Mutational analysis of a minibinder against a Streptomyces winged helix DNA-binding protein

The target is a winged helix DNA-binding protein from Streptomyces, or possibly one domain of it.

Target sequence: MQSTAGLSLSRAKVLQALAARGALHQAQLADALGQAQRSVTQIVEGLQRAGLVTRTGDTEDRRRKTVSLTDKGRTTLAMAEQAGTHALRQLFGSLDPQQTASMEALLARLGTTLAR

Starting minibinder sequence: SKKKQILLVEFIAAMYRFERTDDKKKEKKYEKAEKKIRKEFAKDPKKEQFLHDVIWGLDDIAFNAIENGGEDKNEIVKILKDHIEDSLEELGNQ

Predicted complex (target, then binder):
Amino acid sequence: MQSTAGLSLSRAKVLQALAARGALHQAQLADALGQAQRSVTQIVEGLQRAGLVTRTGDTEDRRRKTVSLTDKGRTTLAMAEQAGTHALRQLFGSLDPQQTASMEALLARLGTTLAR
Amino acid sequence: SKKKQILLVEFIAAMYRFERTDDKKKEKKYEKAEKKIRKEFAKDPKKEQFLHDVIWGLDDIAFNAIENGGEDKNEIVKILKDHIEDSLEELGNQ
């Protein structure tokens, strides 16, 4: 499975939540993402090992440790978002009229659902 | 509401306009529209998360398609559509 500029969806969701909401406890991250705490812990440990987040706190309960973005984490997220957006623009620019029409119809359904 | 209908039109235009313009003034206008849509839906965390998941998935599919040498565009479009449809079904099952 490929990932956008080396950043998987699961890692990107954690970084995005931290970017939007600031530092969060691991339990708060699990709640925000609708994911099991064990899964979030594994993702956060990988992110910390890569230097993208830090964990702080003196408690033995990992769910109460605070997770914060590093400067490298902010930069990595921004680069992945830019690479993905560039690729999407390139792909959409290459579509023929029939492909464009079918994508437009589906996007219209998305817009209608979001209006509700 | 009429405000949400306007945002939907701008959202669709932002997603669609990426293929139609290299005009930097229009690009800035569409980027502003996208930020406005995201800001409006930030008031509803579930809709905000849904929007993030949809956009990230589209970005990821496009990125991988280009990295793998420009696969069959009909197949790529099918994958894009499947992602949006799967997301809509998940939201509707809440």

All structures and binding effects described here are computed predictions, and none has been measured.

The first variant, I84Q, changes an isoleucine in binder helix 4 that rests against target Leu106 and Leu107. It is predicted to bind far worse than the starting sequence, which remains the working design. No reliable binding arrangement emerges, probably because a polar amide is a poor partner for two leucines.

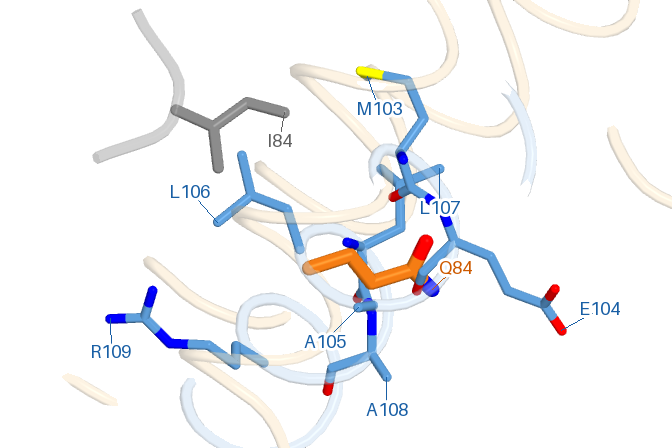
I84Q near target Leu106 and Leu107, overlaid on the earlier pose, with the old side chain gray, the new one orange and target residues blue. Only one of the repeated predictions is pictured each time, with dashes for its possible hydrogen bonds; the text counts only contacts that most of the models share.

E85G removes the neighboring helix 4 side chain, which lies against target Leu106. The mutation is expected to reduce affinity sharply and is dropped. The model yields no dependable complex. Glycine offers nothing for the leucine to pack against, and its flexibility may also weaken the helix.

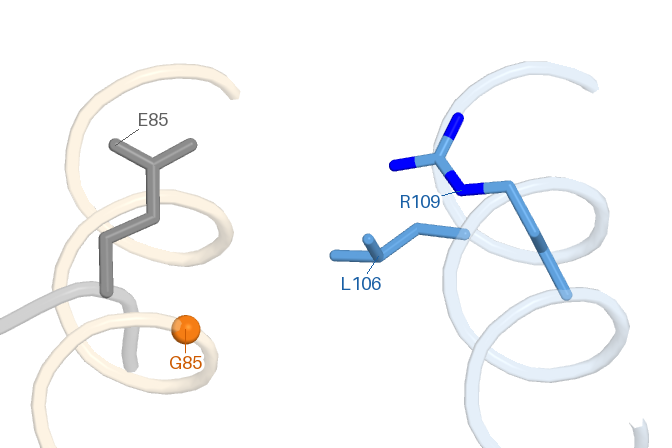
E85G with target Leu106 and Arg109.

In binder helix 2, E27Y replaces a glutamate that forms a salt bridge with target Arg89. Predicted binding is greatly diminished, so Glu27 stays. The variant's placement is uncertain; the loss of the charge pair, the bulk of the ring, or both could be responsible.

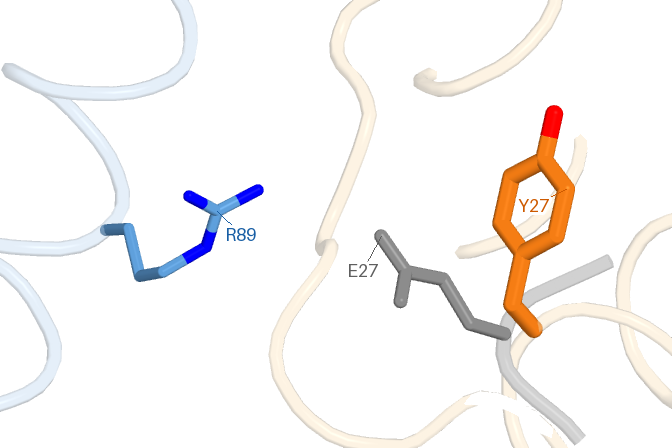
E27Y with target Arg89.

D60H alters a helix 3 aspartate that hydrogen-bonds to target Thr4, including its backbone. Little change in affinity is expected, and the working design is kept. His60 lies against target Gln2 and Ser3, while binder Asp53 and Trp56 gain packing with target Lys13 and Ala80, respectively. The hydrogen bonds thus appear replaceable.

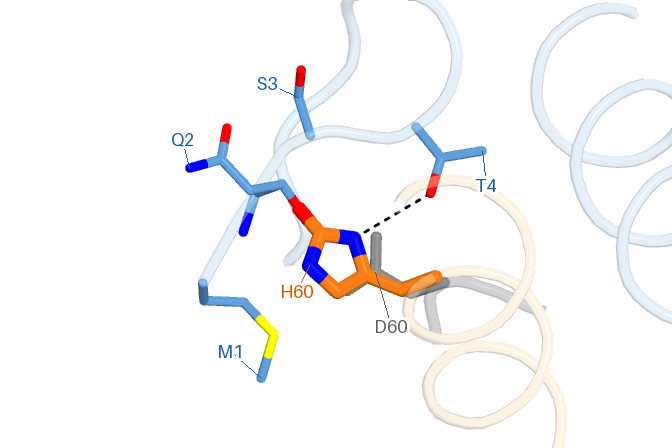
D60H with target Met1, Gln2, Ser3 and Thr4.

K73E reverses the charge of a helix 4 residue that leans on target Ser94. The variant is predicted to bind about as well as the working design and is not adopted. Glu73 hydrogen-bonds to the same serine, whose neutral hydroxyl plausibly suits a neighbor of either charge.

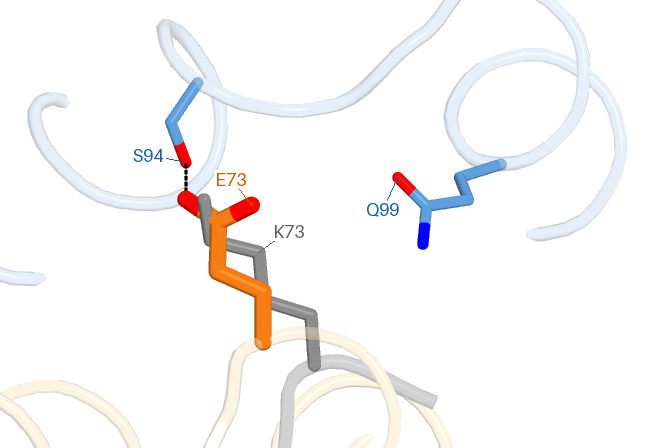
K73E with target Ser94 and Gln99.

The next variant combines E67Q, at a helix 3 position with no persistent target contact, and N74D, at a helix 4 position hydrogen-bonded to target Gln99. Predicted binding is essentially unchanged, and neither mutation is retained. Gln67 stays clear of the target, and Asp74 keeps the bond to Gln99, presumably because it too can accept a hydrogen bond. Binder Gln5 also gains one to target Thr112.

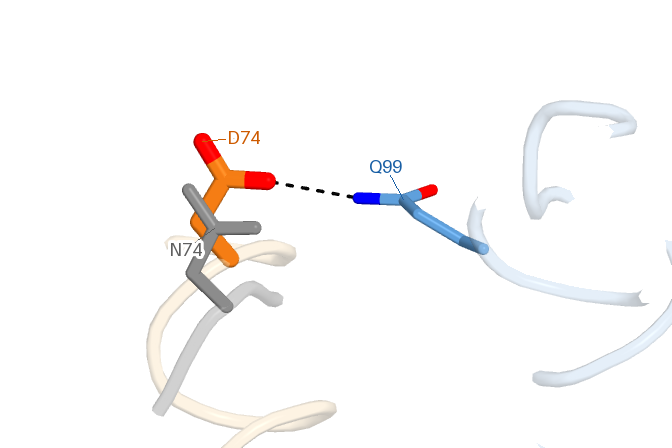
N74D with target Gln99.

I84A shortens the helix 4 isoleucine that meets target Leu106 and Leu107. This mutation is expected to reduce affinity severely, and Ile84 is kept. Again, no trustworthy complex is obtained. Alanine is nonpolar and favors helices, so this result and that of glutamine together suggest that the position needs hydrophobic bulk.

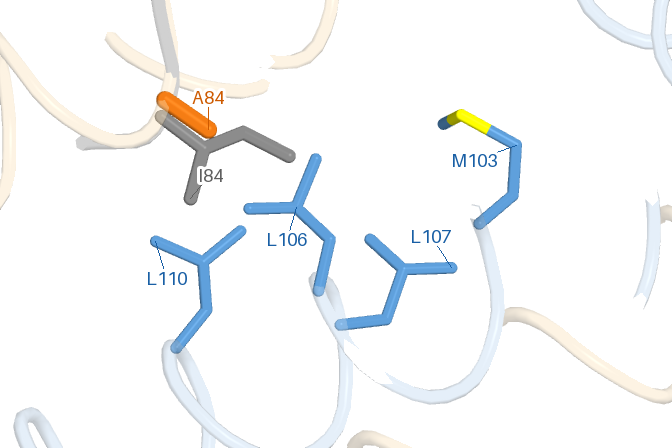
I84A with target Met103, Leu106, Leu107 and Leu110.

F18L changes a helix 1 phenylalanine that only grazes target Arg89. The variant is predicted to bind better and becomes the working design. Leu18 makes no lasting contact with the target, so its contacts do not explain the gain. A smaller side chain might let the binder's helices settle differently.

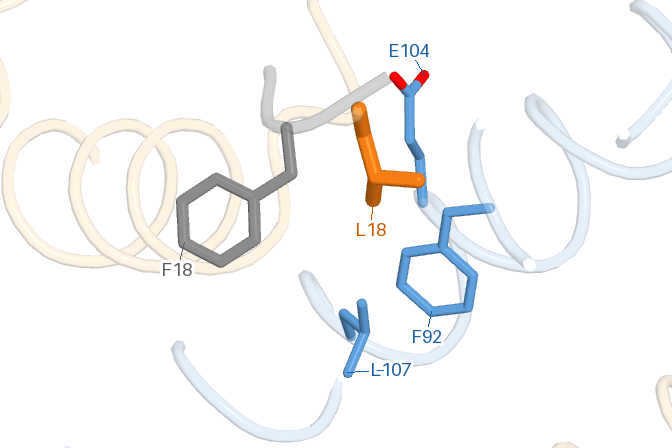
F18L with target Phe92, Glu104 and Leu107, the old binder overlaid on the new pose.

L51F enlarges a helix 3 residue that just brushes target Leu114. It is predicted to diminish binding greatly and is discarded. Phe51 still makes only slight contact with Leu114, while binder Asp60 loses its hydrogen bond to target Thr4 and binder Phe63 leaves target Ala5. The ring may crowd the binder's own structure, though the contacts do not settle the cause.

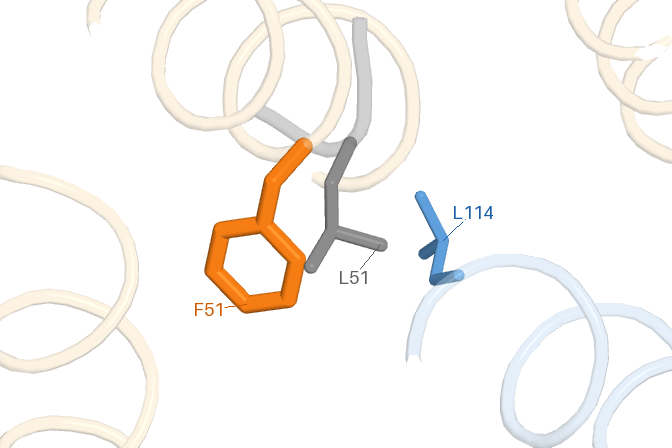
L51F with target Leu114.

L80Q places an amide in helix 4 where leucine nestles against target Leu91 and Met103. Affinity is expected to fall steeply, and the working design stands. The variant finds no well-defined position on the target, consistent with the cost of burying a polar group among nonpolar side chains.

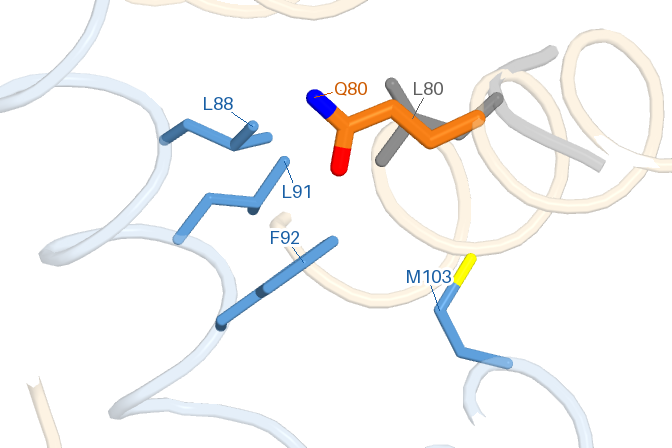
L80Q overlaid on the earlier pose, with target Leu88, Leu91, Phe92 and Met103.

L51E introduces a charge at the helix 3 position that skims target Leu114. Predicted affinity stays about level, and the mutation is not kept. Glu51 has no stable target contact, and the binder shifts, bringing its Val9 onto target Leu114 and its Met15 onto target Thr85 and Leu88. Binder Trp56 leaves target Thr4. The two contacts lost with L51F are lost here too, so the shape of the phenyl ring seems a likelier cause of that earlier result.

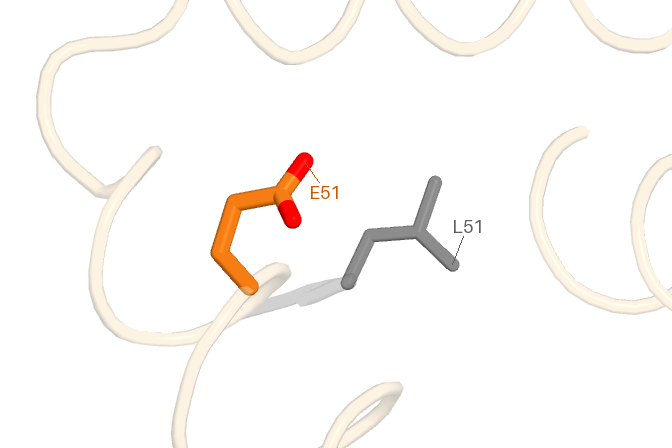
L51E, with the old binder overlaid on the new pose and no target residue near enough to draw.

L80R substitutes a long, charged side chain for the helix 4 leucine lying against target Leu91 and Met103. This variant is predicted to bind much worse and is set aside. Arg80 still reaches Leu91 but not Met103. The binder moves, separating its Ala62 from target Ala87 and Leu88 and breaking the bond from its Asp60 to target Thr4. As with glutamine, the patch appears to resist a polar end group.

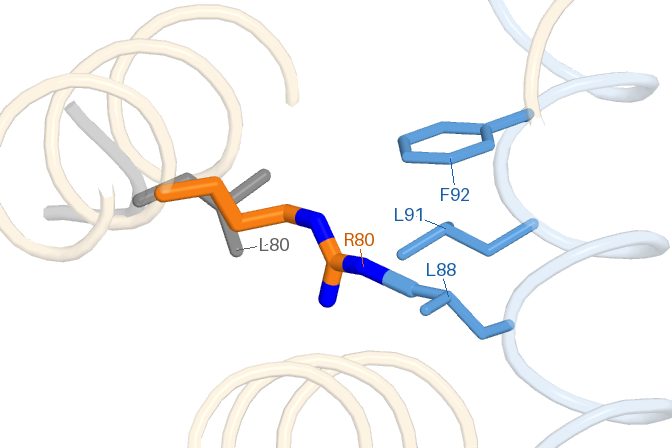
L80R with target Leu88, Leu91 and Phe92, the old binder overlaid on the new pose.

Q5N and G57Y are tested together. Gln5, in binder helix 1, touches and hydrogen-bonds to target Thr112, whereas Gly57, in helix 3, has no regular target partner. The pair is expected to reduce affinity considerably, and both are dropped. Neither new residue holds a target contact. The binder repositions, gaining packing along helix 1 while its Asp60 and Phe63 lose contacts with target Thr4, Ala5 and Ala83. Asparagine may be too short or tyrosine too large, but their effects cannot be separated.

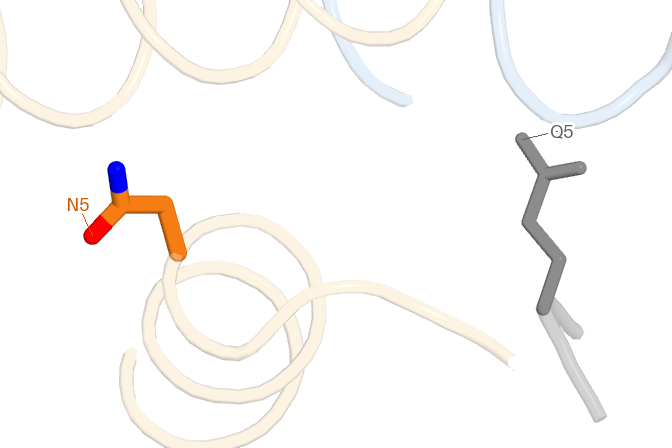
Q5N, with the old binder overlaid on the new pose and no target residue within drawing range.

D59Y replaces a helix 3 aspartate that sits against target Gly84. The mutation is predicted to boost binding and enters the working design. Tyr59 covers target Gly84, Thr85 and Leu88 and hydrogen-bonds to Thr85. Glycine's lack of a side chain probably leaves room for the ring, which suits the nearby leucine better than a carboxylate does. Binder Val77 and Leu80 also gain contact with target Leu95 and Phe92, respectively, although binder Asp60 loses its bond to target Thr4 and binder Phe63 leaves target Ala5.

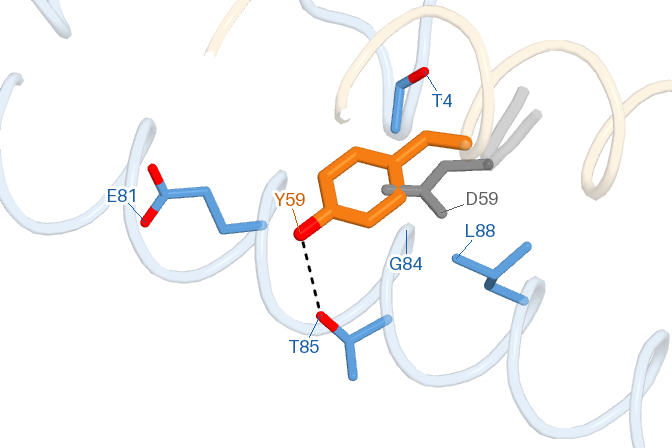
D59Y with target Thr4, Glu81, Gly84, Thr85 and Leu88.

Y16D exchanges a helix 1 ring that packs against target Phe92, Met103 and Glu104 for a small acid. Much weaker binding is predicted, so Tyr16 remains. Asp16 gives up that packing and brings a negative charge close to Glu104, both of which are likely to be costly. The binder also shifts, and its Lys2 loses hold of target Leu114 and Arg116, despite some new contacts elsewhere.

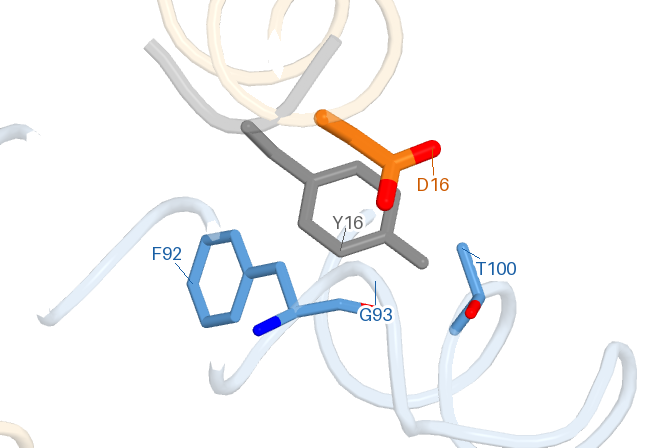
Y16D with target Phe92, Gly93 and Thr100, the old binder overlaid on the new pose.

F63N alters a helix 3 phenylalanine resting on target Thr4, Ala83 and Ala87. No appreciable effect on affinity is expected, and the working design is unchanged. Asn63 only lightly touches target Thr4, Gly84 and Ala87, suggesting that the ring's packing against these small residues contributes little.

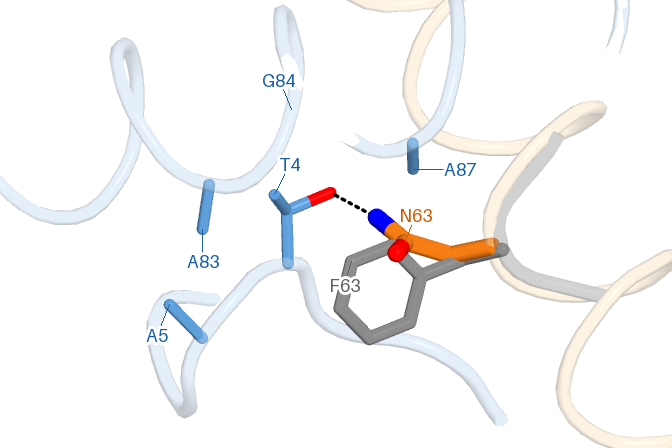
F63N with target Thr4, Ala5, Ala83, Gly84 and Ala87.

Another variant pairs E19L, at a helix 1 position touching target Arg89 and Phe92, with G70L, at a loop position without a consistent target contact. Together they are expected to enhance affinity, and both are carried forward. Leu19 keeps the old partners and adds target Thr85 and Leu88, while Leu70 reaches target Leu91. Binder Ile12 and Arg20 gain packing with target Leu107 and Phe92, respectively, and binder Lys73 leaves Leu91 and redirects its hydrogen bond to the backbone of target Ser94. Broader hydrophobic coverage is a plausible reason, but neither leucine can be credited alone.

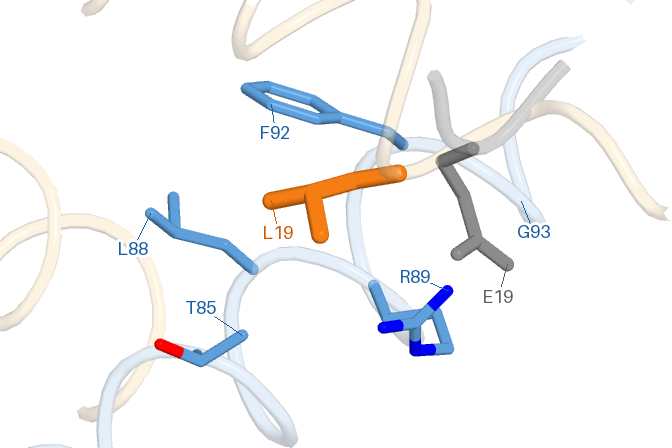
E19L with target Thr85, Leu88, Arg89, Phe92 and Gly93.

R20S shortens a helix 1 arginine that packs against and hydrogen-bonds to both target Phe92, at its backbone, and target Thr100. The variant is predicted to bind comparably and is not adopted. Ser20 scarcely reaches Phe92, binder Tyr16 loses its bond to the Thr100 backbone, and binder Leu80 parts from Phe92. These interactions may add little once the cost of immobilizing a flexible arginine is paid.

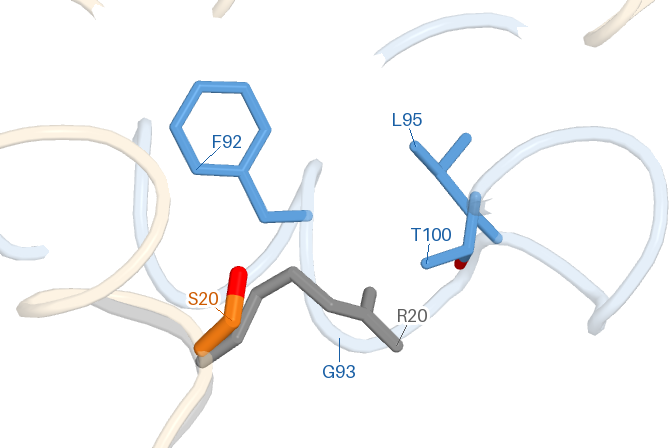
R20S with target Phe92, Gly93, Leu95 and Thr100.

Y16F removes the hydroxyl from the helix 1 tyrosine, which now contacts target Phe92, Met103, Glu104 and Leu107 and bonds to the backbone of target Thr100. Expected affinity is about the same, and tyrosine is retained. Phe16 keeps the packing and extends it to target Leu95 and Thr100, while binder Met15 takes over contact with Phe92 from binder Leu19 and Arg20. Set beside Y16D, this suggests that the ring matters more than the hydrogen bond.

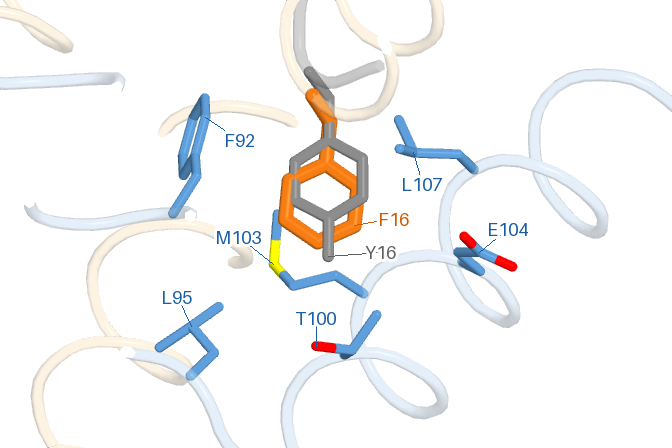
Y16F with target Phe92, Leu95, Thr100, Met103, Glu104 and Leu107.

The best design overall carries F18L, E19L, D59Y and G70L. It is predicted to bind far better than the starting sequence, with a confidently modelled interface.

Final sequence: SKKKQILLVEFIAAMYRLLRTDDKKKEKKYEKAEKKIRKEFAKDPKKEQFLHDVIWGLYDIAFNAIENGLEDKNEIVKILKDHIEDSLEELGNQ

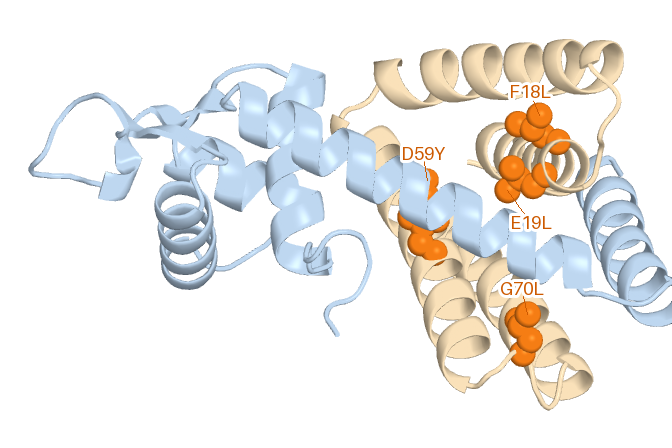
The final complex, with the target pale blue, the binder pale orange and the side chains that differ from the start as orange spheres.

The predictions favor a binder that covers the target's hydrophobic helical surface at Leu88, Leu91, Phe92, Met103, Leu106 and Leu107. On the binder, this calls for an aromatic ring at position 16, a nonpolar residue such as leucine at 80, tyrosine at 59 over target Gly84, and leucines at 19 and 70, which are supported only as a pair. Leucine at 18 and isoleucine at 84 are also favored, although neither is a steady contact in the final complex. Glutamate is worth keeping at 85, where it finally pairs with target Arg109, and at 27, though only one alternative is tested at each.

Binder positions 20, 60, 63, 67, 73 and 74 accept the substitutions tried with little predicted change, so individual hydrogen bonds appear less important than hydrophobic fit. The changes to avoid are polar or charged residues at 80, small or polar ones at 84, aspartate at 16 beside target Glu104, glycine at 85, tyrosine at 27, phenylalanine at 51, and the combination of Q5N with G57Y.